# Editing an antibody Fv against a bacterial addiction module antidote protein

Target, the addiction module antidote protein: MSKKVKAAASWNMQERLYEDLRDPSYAAAYVNDALLEGDEVVFKTAVADVIRARGVGKVAEAAGINRVTIFKTLKPETRTSFTTYHSLLTACGIDFATRPMKPRPRSRSAHK

Starting Fv, numbered sequentially along each chain: VH: EVQLVESGGGLIQPGGSLRLSCAASGLYLEIYNMSWVRQAPGKGLEWVSVLSSNGRTNYAGSVKGRFTISRDNSKNTLYLQMNSLRAEDTAVYYCARLNLFVGLSVWGQGTTVTVSS VL: DIQMTQSPSSLSASVGDRVTITCRASQSKFYILNWYQQKPGKAPKLLIYAADKLYSGVPSRFSGSGSGTDFTLTISSLQPEDFATYYCQQGPGLKGITFGPGTKVDIK

Computed backbone of the complex, before any changes:
């Protein structure tokens, strides 16, 4: 396949992804699925997709973060702190929460 | 290790109802999107339904209004309630974990539903 | 809705052969294109996601390519365990999933 055809198709798929990611519930599920893969590059890619779908300028304004800093943060080689991810995702309308692991059927401790 | 085990298949007459179960181990269903996919004898894969981790549901047009996907987090079990069954619902039914980034990454072994007079 | 086709519907091949299977979508509407392998009596197994990315644990003889409406799964040197049916899949997931009709790869 030609390089031109591959690039055009990737652009179309990216546009449709961005349309879905503007739905906050879809975006949250997308980021959560990437997080559950356990790979920071995968997670950063998902966060970058959500930010791009909403607009880097809008996210920068909502997060109080310089636009140049966001572009820098989104590069795969850049180390990104948890505080930065938290600020960016909060600006995208995504909450972070933790929960305890559920006991397996025969786990037990306690009785609950 | 992650496992999904379907059960509740069987022989049922047209117009009947049946509930399939999918018991999960090694993963907590409530944090994943889950899907049902079926395969009629000698045929290809057909998506049936999805339940997102936040409770949203969607269904294939062929089953909408007749089938209901749900889960019980305390039992770590996904369900498919099938009502008003038809001969064309005859299939092996798989449950699968749907990861929005990589796809249907974990599958159960399937349970067989036969709808026949 | 997206209509998916696969070509060929079946093929016969020998161990060591290079096998190519194509998948065509009626529209370039969805951002996910995956490939699954299914052996008789078994559940499908994810091979390729995002058109060209190899899922964890899948042998490197499998590769995917393509864009737009045309996608290809290639097995560079067919092994005995590769005789199976292969399905492409496109869809946004939470809004619906479409599978191709499958391509059966049999022993020649």
């Amino acid at each position: 396949m030609s390089k031109k055809v591959k690039a055009a198709a990737s652009w179309n798929m990216q546009e449709r992804l961005y349309e879905d990611l503007r739905d906050p519930s879809y975006a949250a599920a997308y980021v959560n699925d990437a997080l559950l893969e356990g790979d920071e590059v995968v997670f950063k890619t998902a966060v970058a997709d959500v930010i791009r779908a909403r607009g880097v300028g809008k996210v920068a304004e909502a997060a109080g973060i310089n636009r140049v800093t966001i572009f820098k943060t989104l590069k795969p080689e850049t180390r990104t702190s948890f505080t930065t991810y938290h600020s960016l995702l909060t600006a995208c309308g995504i909450d972070f929460a933790t929960r305890p692991m559920k006991p397996r059927p025969r786990s037990r401790s306690a009785h609950k | 290790e992650v496992q999904l085990v379907e059960s509740g298949g069987g022989l049922i007459q047209p117009g009947g109802s049946l509930r399939l179960s999918c018991a999960a181990s090694g993963l907590y269903l409530e944090i994943y999107n889950m899907s049902w996919v079926r395969q009629a004898p000698g045929k290809g894969l057909e998506w049936v339904s999805v339940l997102s981790s936040n409770g949203r549901t969607n269904y294939a047009g062929s089953v909408k209004g007749r089938f209901t996907i749900s889960r019980d987090n305390s039992k770590n079990t996904l369900y498919l309630q099938m009502n008003s069954l038809r001969a064309e619902d005859t299939a092996v039914y798989y449950c699968a974990r749907l990861n929005l980034f990589v796809g249907l990454s974990v599958w159960g072994q399937g349970t067989t539903v036969t709808v026949s007079s | 809705d997206i209509q998916m086709t696969q070509s060929p519907s079946s093929l016969s091949a020998s161990v060591g052969d290079r096998v190519t299977i194509t998948c065509r979508a009626s529209q370039s509407k969805f951002y996910i294109l995956n490939w699954y392998q299914q052996k008789p009596g078994k559940a499908p197994k994810l091979l390729i996601y995002a058109a060209d990315k190899l899922y964890s644990g899948v042998p490197s003889r499998f590769s995917g390519s393509g864009s737009g409406t045309d996608f290809t799964l290639t097995i560079s040197s067919l092994q005995p365990e590769d005789f199976a049916t292969y399905y492409c899949q496109q869809g946004p997931g939470l809004k619906g999933i479409t599978f191709g009709p499958g391509t059966k790869v049999d022993i020649k």

All structures and outcomes here are computed predictions, and none has been measured in the laboratory.

## VH L100I

With VH L100I, predicted binding is unchanged. This CDR-H3 leucine lies against target Y26, A29 and Y30, and its backbone hydrogen-bonds to target D33. Isoleucine, similarly hydrophobic, trades the A29 contact for one with D33 and keeps the backbone bond. The starting Fv remains the working design.

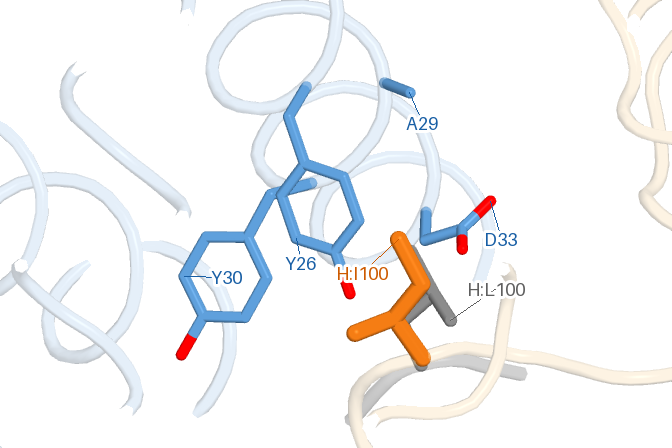
VH L100I beside target Y26, A29, Y30 and D33, with the old side chain gray, the new one orange and target residues blue. Dashes in these pictures mark polar contacts in a single prediction; the text counts only contacts that most of the models share.

## VH I31T

The VH I31T mutant ranks about the same. In CDR-H1, isoleucine contacts target L36 and R99 and makes a backbone hydrogen bond to target N32. The smaller, polar threonine only grazes these residues, which suggests that those contacts contribute little.

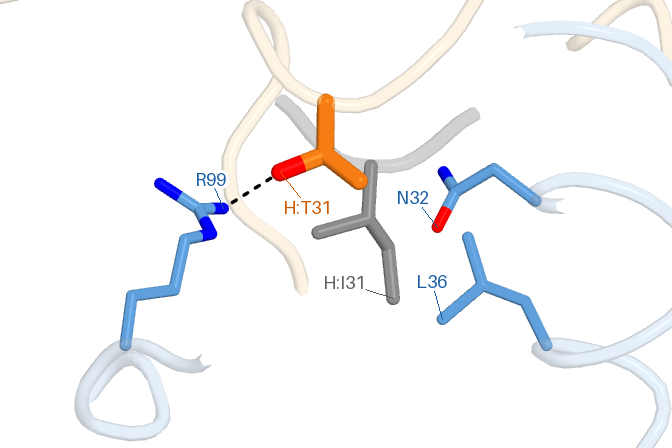
VH I31T with target N32, L36 and R99.

## VH Y32N

VH Y32N is predicted to improve binding. The CDR-H1 tyrosine rests on target L36, whereas asparagine hardly reaches L36 or D33. Elsewhere, VH Y28 shifts from target M101 to P100, VH Q3 meets target P105, and VL Y31 adds contact with target D20, although VH N33 loses its hydrogen bond to target D33. The benefit may come from this resettling once the ring is gone. This mutant becomes the working design.

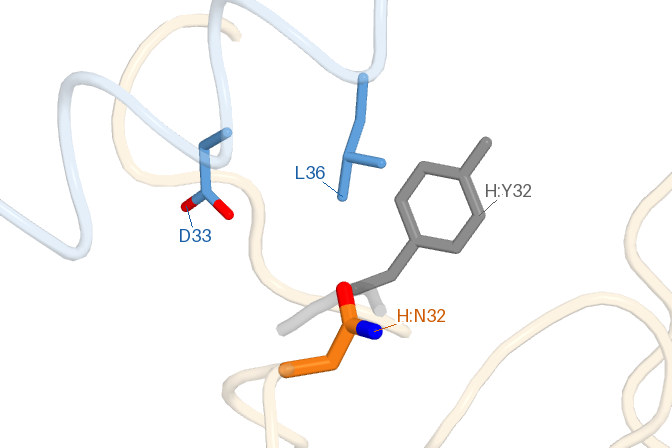
VH Y32N with target D33 and L36.

## VH N99R + VH L100K + VL Y31V

Together, VH N99R + VH L100K + VL Y31V leave predicted affinity about level. In a shifted pose, the CDR-H3 arginine replaces asparagine's hydrogen bonds to target D33 and E37 with a salt bridge to D33. Lysine retains only leucine's backbone bond. In CDR-L1, valine gives up tyrosine's contacts with target R16 and L17 and its hydrogen bonds to D20 and Y26, just brushing M13. Gains may offset losses, but the effects cannot be separated, and none of these edits is kept.

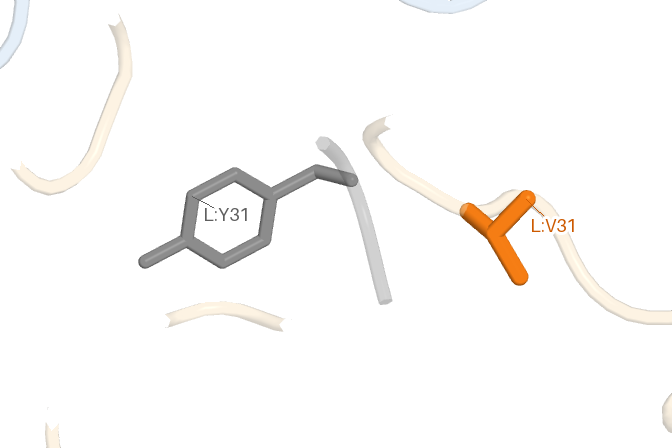
VL Y31V, with the old binder laid onto the new pose and no target residue close enough to draw.

## VH N99S

VH N99S makes no appreciable difference to predicted binding. The shorter serine still touches target D33 but loses the hydrogen bonds to the D33 backbone and to E37. These bonds appear dispensable, and the working design stays as it is.

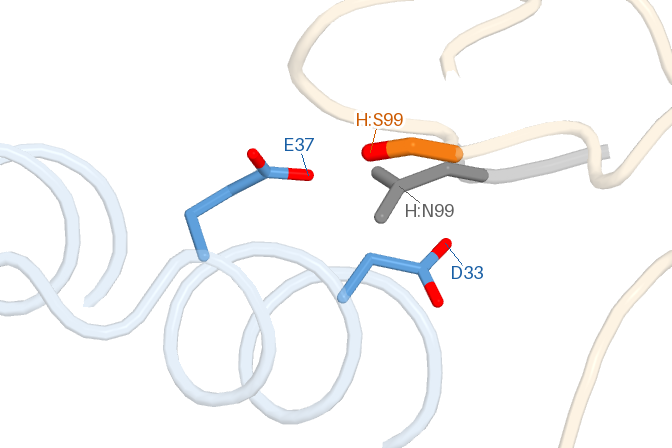
VH N99S with target D33 and E37.

## VL P92R

Predicted affinity is higher with VL P92R. The CDR-L3 proline only skims target Y26, while arginine forms salt bridges with target E19 and D20 and lies along R16. Pairing with the acidic patch seems to outweigh the like charge of R16 and a lost contact between VL L94 and target Y26. The edit joins the working design.

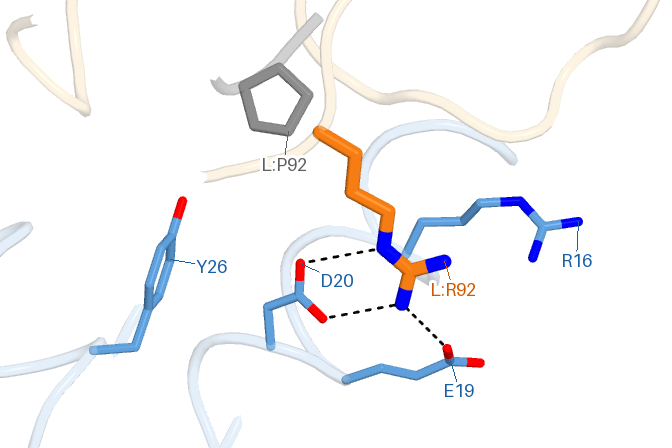
VL P92R with target R16, E19, D20 and Y26.

## VL L33G

The VL L33G mutant ranks lower and is set aside. This CDR-L1 leucine scarcely meets target M13, and glycine makes no lasting target contact. VL R92 fits less closely against target D20, though VL K95 gains a salt bridge there. These changes explain little, so the leucine may matter mainly as support for its loop.

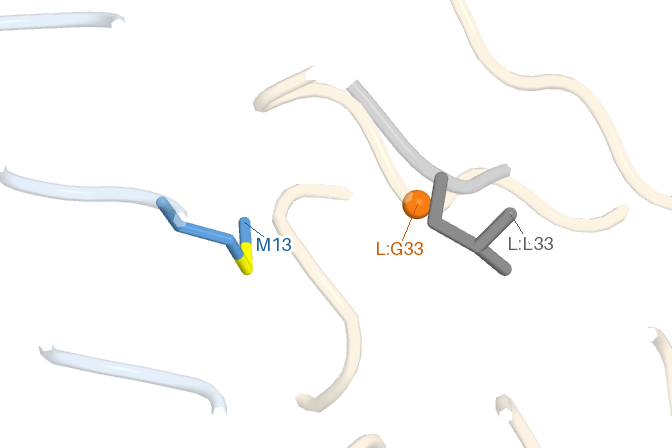
VL L33G with target M13.

## VH R56K + VH N99D + VL R92P

Predicted binding is greatly reduced by VH R56K + VH N99D + VL R92P, and the edits are dropped. The mutant's placement is too uncertain for its contacts to be read. In the working design, VH R56 in CDR-H2 has no stable target partner, VH N99 faces acidic target D33 and E37, and VL R92 pairs with target E19 and D20. Repulsion from the new aspartate and loss of the salt bridges are both plausible causes, but neither is isolated here.

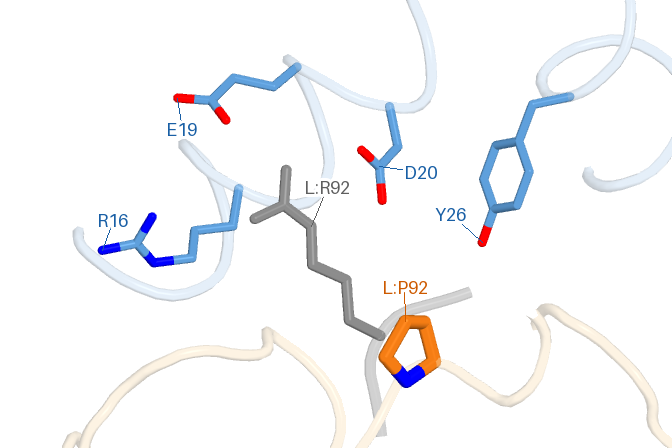
VL R92P, with the mutant laid onto the earlier design's pose and target R16, E19, D20 and Y26 drawn.

## VH Y28N

VH Y28N leaves the ranking essentially unchanged and is not adopted. The CDR-H1 tyrosine spreads over target R99, P100 and K102 and hydrogen-bonds to the P100 backbone. Asparagine keeps only the K102 contact. Neighbours may compensate: VH I31 meets target L36, VH N33 bonds to target D33 again, and the VH N73 backbone bonds to target K102.

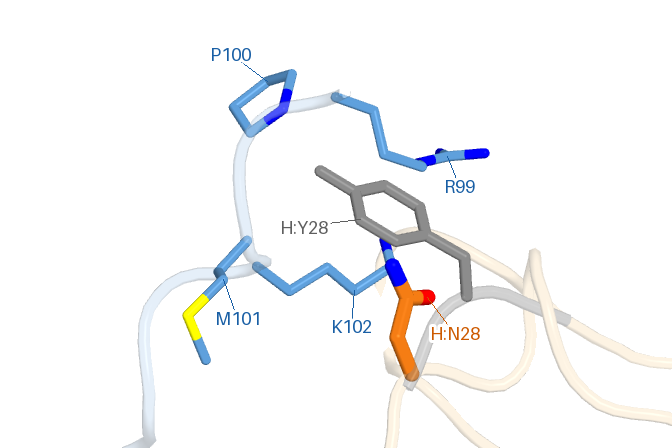
VH Y28N with target R99, P100, M101 and K102.

## VH Y28N + VH N99S + VH F101L

The combination VH Y28N + VH N99S + VH F101L ranks better. VH N28 again touches only target K102, with the same gains nearby, and VH S99 makes just glancing contact with target D33 and E37. In CDR-H3, leucine occupies phenylalanine's largely hydrophobic site among target Y30, V42, T45 and A46, losing contact with A34.

Y28N and N99S were each neutral alone, so a better fit by leucine is possible. However, F101L is never tested singly, and the edits may cooperate. All three enter the working design.

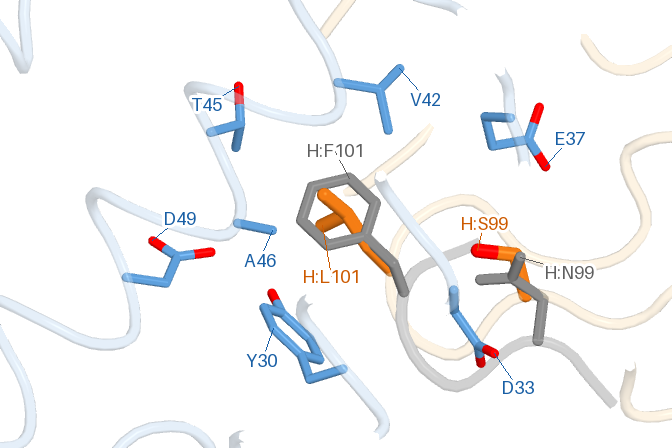
VH F101L and VH N99S with target Y30, D33, E37, V42, T45, A46 and D49.

## VH L100H

With VH L100H, predicted affinity holds steady. Histidine preserves leucine's contacts with target Y26, A29, Y30 and D33, keeps the backbone bond, and adds a further hydrogen bond to D33. Such a bond must repay the cost of displacing water, which may be why it brings no gain. Leucine stays.

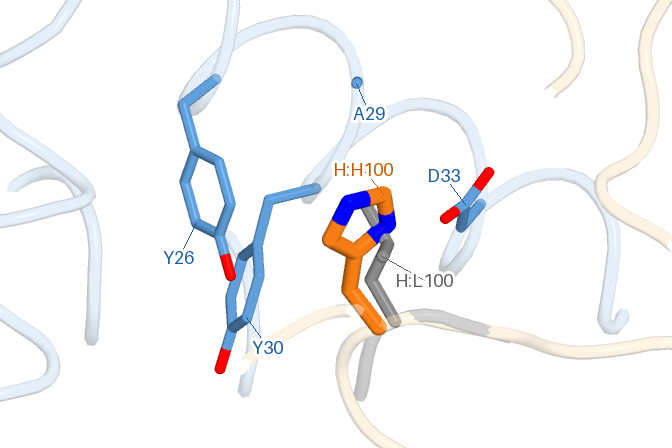
VH L100H with target Y26, A29, Y30 and D33.

## VH I31G

VH I31G neither raises nor lowers the rank appreciably. Removing the side chain leaves only faint contact with target L36 and R99, while VH N28 gains hydrogen bonds to the backbone of target P100 and K102. As with threonine, the loop seems able to manage without isoleucine's bulk.

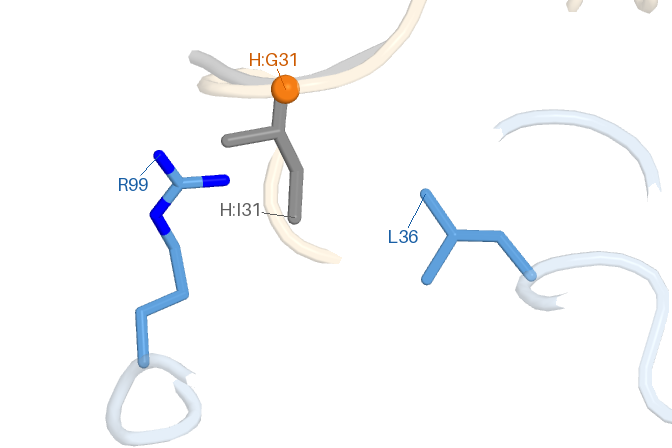
VH I31G with target L36 and R99.

## VL G93W

VL G93W is predicted to impair binding severely and is not kept. In CDR-L3, glycine and tryptophan alike only graze target Y26. Farther away, VH L100 loses side-chain contact with target D33 and VL S56 loses a hydrogen bond to target D39, while VL K29 gains a backbone bond to target R16. The contacts hardly account for so large a drop; the loop may need glycine's small size or backbone freedom.

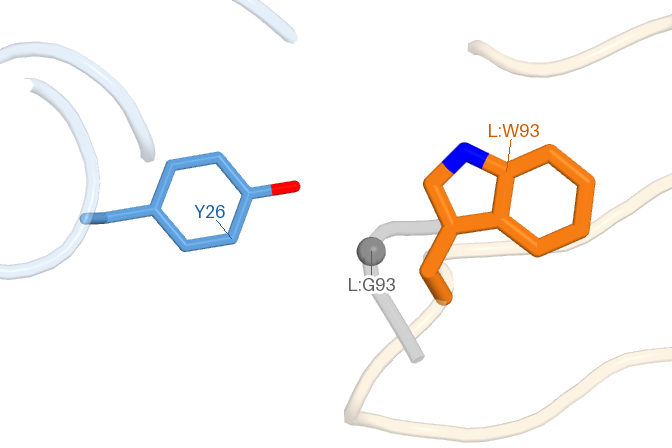
VL G93W with target Y26.

## VH I31V

For VH I31V, predicted binding is about the same, so isoleucine remains. The shorter valine still touches target R99 but not L36, and VH E30 loses its salt bridge to target R99. Threonine, glycine and valine all point to a permissive position.

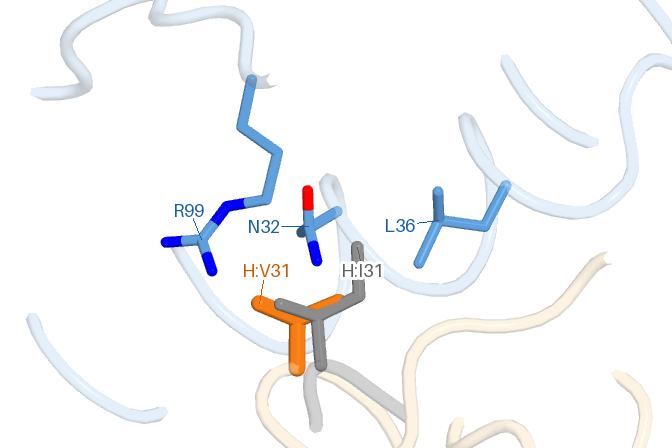
VH I31V with target N32, L36 and R99.

## VL R92P

On its own, VL R92P ranks worse. Proline cannot replace arginine's salt bridges to target E19 and D20, and again only skims Y26. This reversal supports the value of the charge pairing, and arginine is retained.

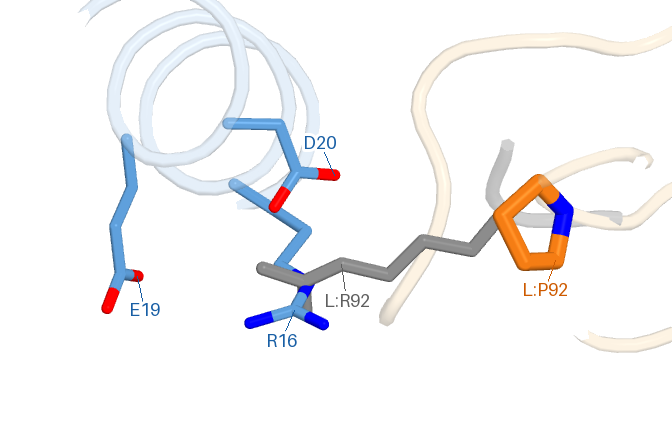
VL R92P with target R16, E19 and D20.

## VH L101N

VH L101N has no clear effect on predicted affinity and is not adopted. Asparagine gives up leucine's contacts with target T45 and A46, stays against Y30 and V42, and hydrogen-bonds to the backbone of Y30 and A34. Satisfying its amide this way may make up for the lost hydrophobic surface.

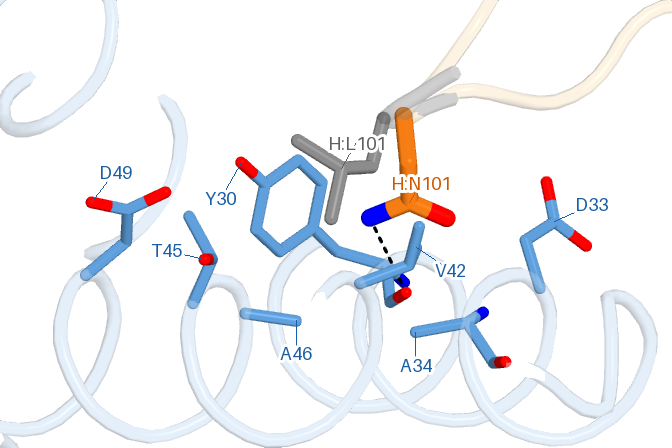
VH L101N with target Y30, D33, A34, V42, T45, A46 and D49.

## What this target wants from a binder

The best design carries VH Y28N + VH Y32N + VH N99S + VH F101L + VL P92R. It ranks far higher than the start, and its interface is predicted with confidence.

Final sequence: VH: EVQLVESGGGLIQPGGSLRLSCAASGLNLEINNMSWVRQAPGKGLEWVSVLSSNGRTNYAGSVKGRFTISRDNSKNTLYLQMNSLRAEDTAVYYCARLSLLVGLSVWGQGTTVTVSS VL: DIQMTQSPSSLSASVGDRVTITCRASQSKFYILNWYQQKPGKAPKLLIYAADKLYSGVPSRFSGSGSGTDFTLTISSLQPEDFATYYCQQGRGLKGITFGPGTKVDIK

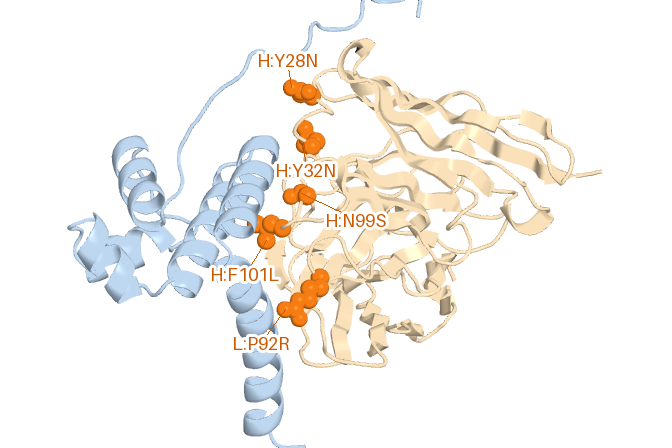
The whole final complex, with the target pale blue, the binder pale orange and side chains that differ from the start as orange spheres.

The predictions most clearly favor arginine at VL 92, opposite target E19 and D20. In CDR-H3, they favor a medium-sized side chain at VH 101 against target Y30 and V42, with leucine and asparagine ranking alike. VH 100 covers target Y26 and Y30 equally well with leucine, isoleucine or histidine, each keeping the backbone bond to D33. A small neutral residue suits VH 99.

VH R97 pairs with target E37, and VH E30 with target R99 and K102, though neither is tested by an edit. VL Y31 lies across target M13 to D20, but its replacement in one combined mutant carries no net cost.

In CDR-H1, the predictions prefer asparagine to tyrosine at VH 32 and tolerate variety at VH 28 and VH 31. They disfavor proline at VL 92, glycine at VL 33 and especially tryptophan at VL 93. An acidic residue at VH 99 is suspect, though seen only alongside other edits. Residues with little target contact are therefore not automatically free to change.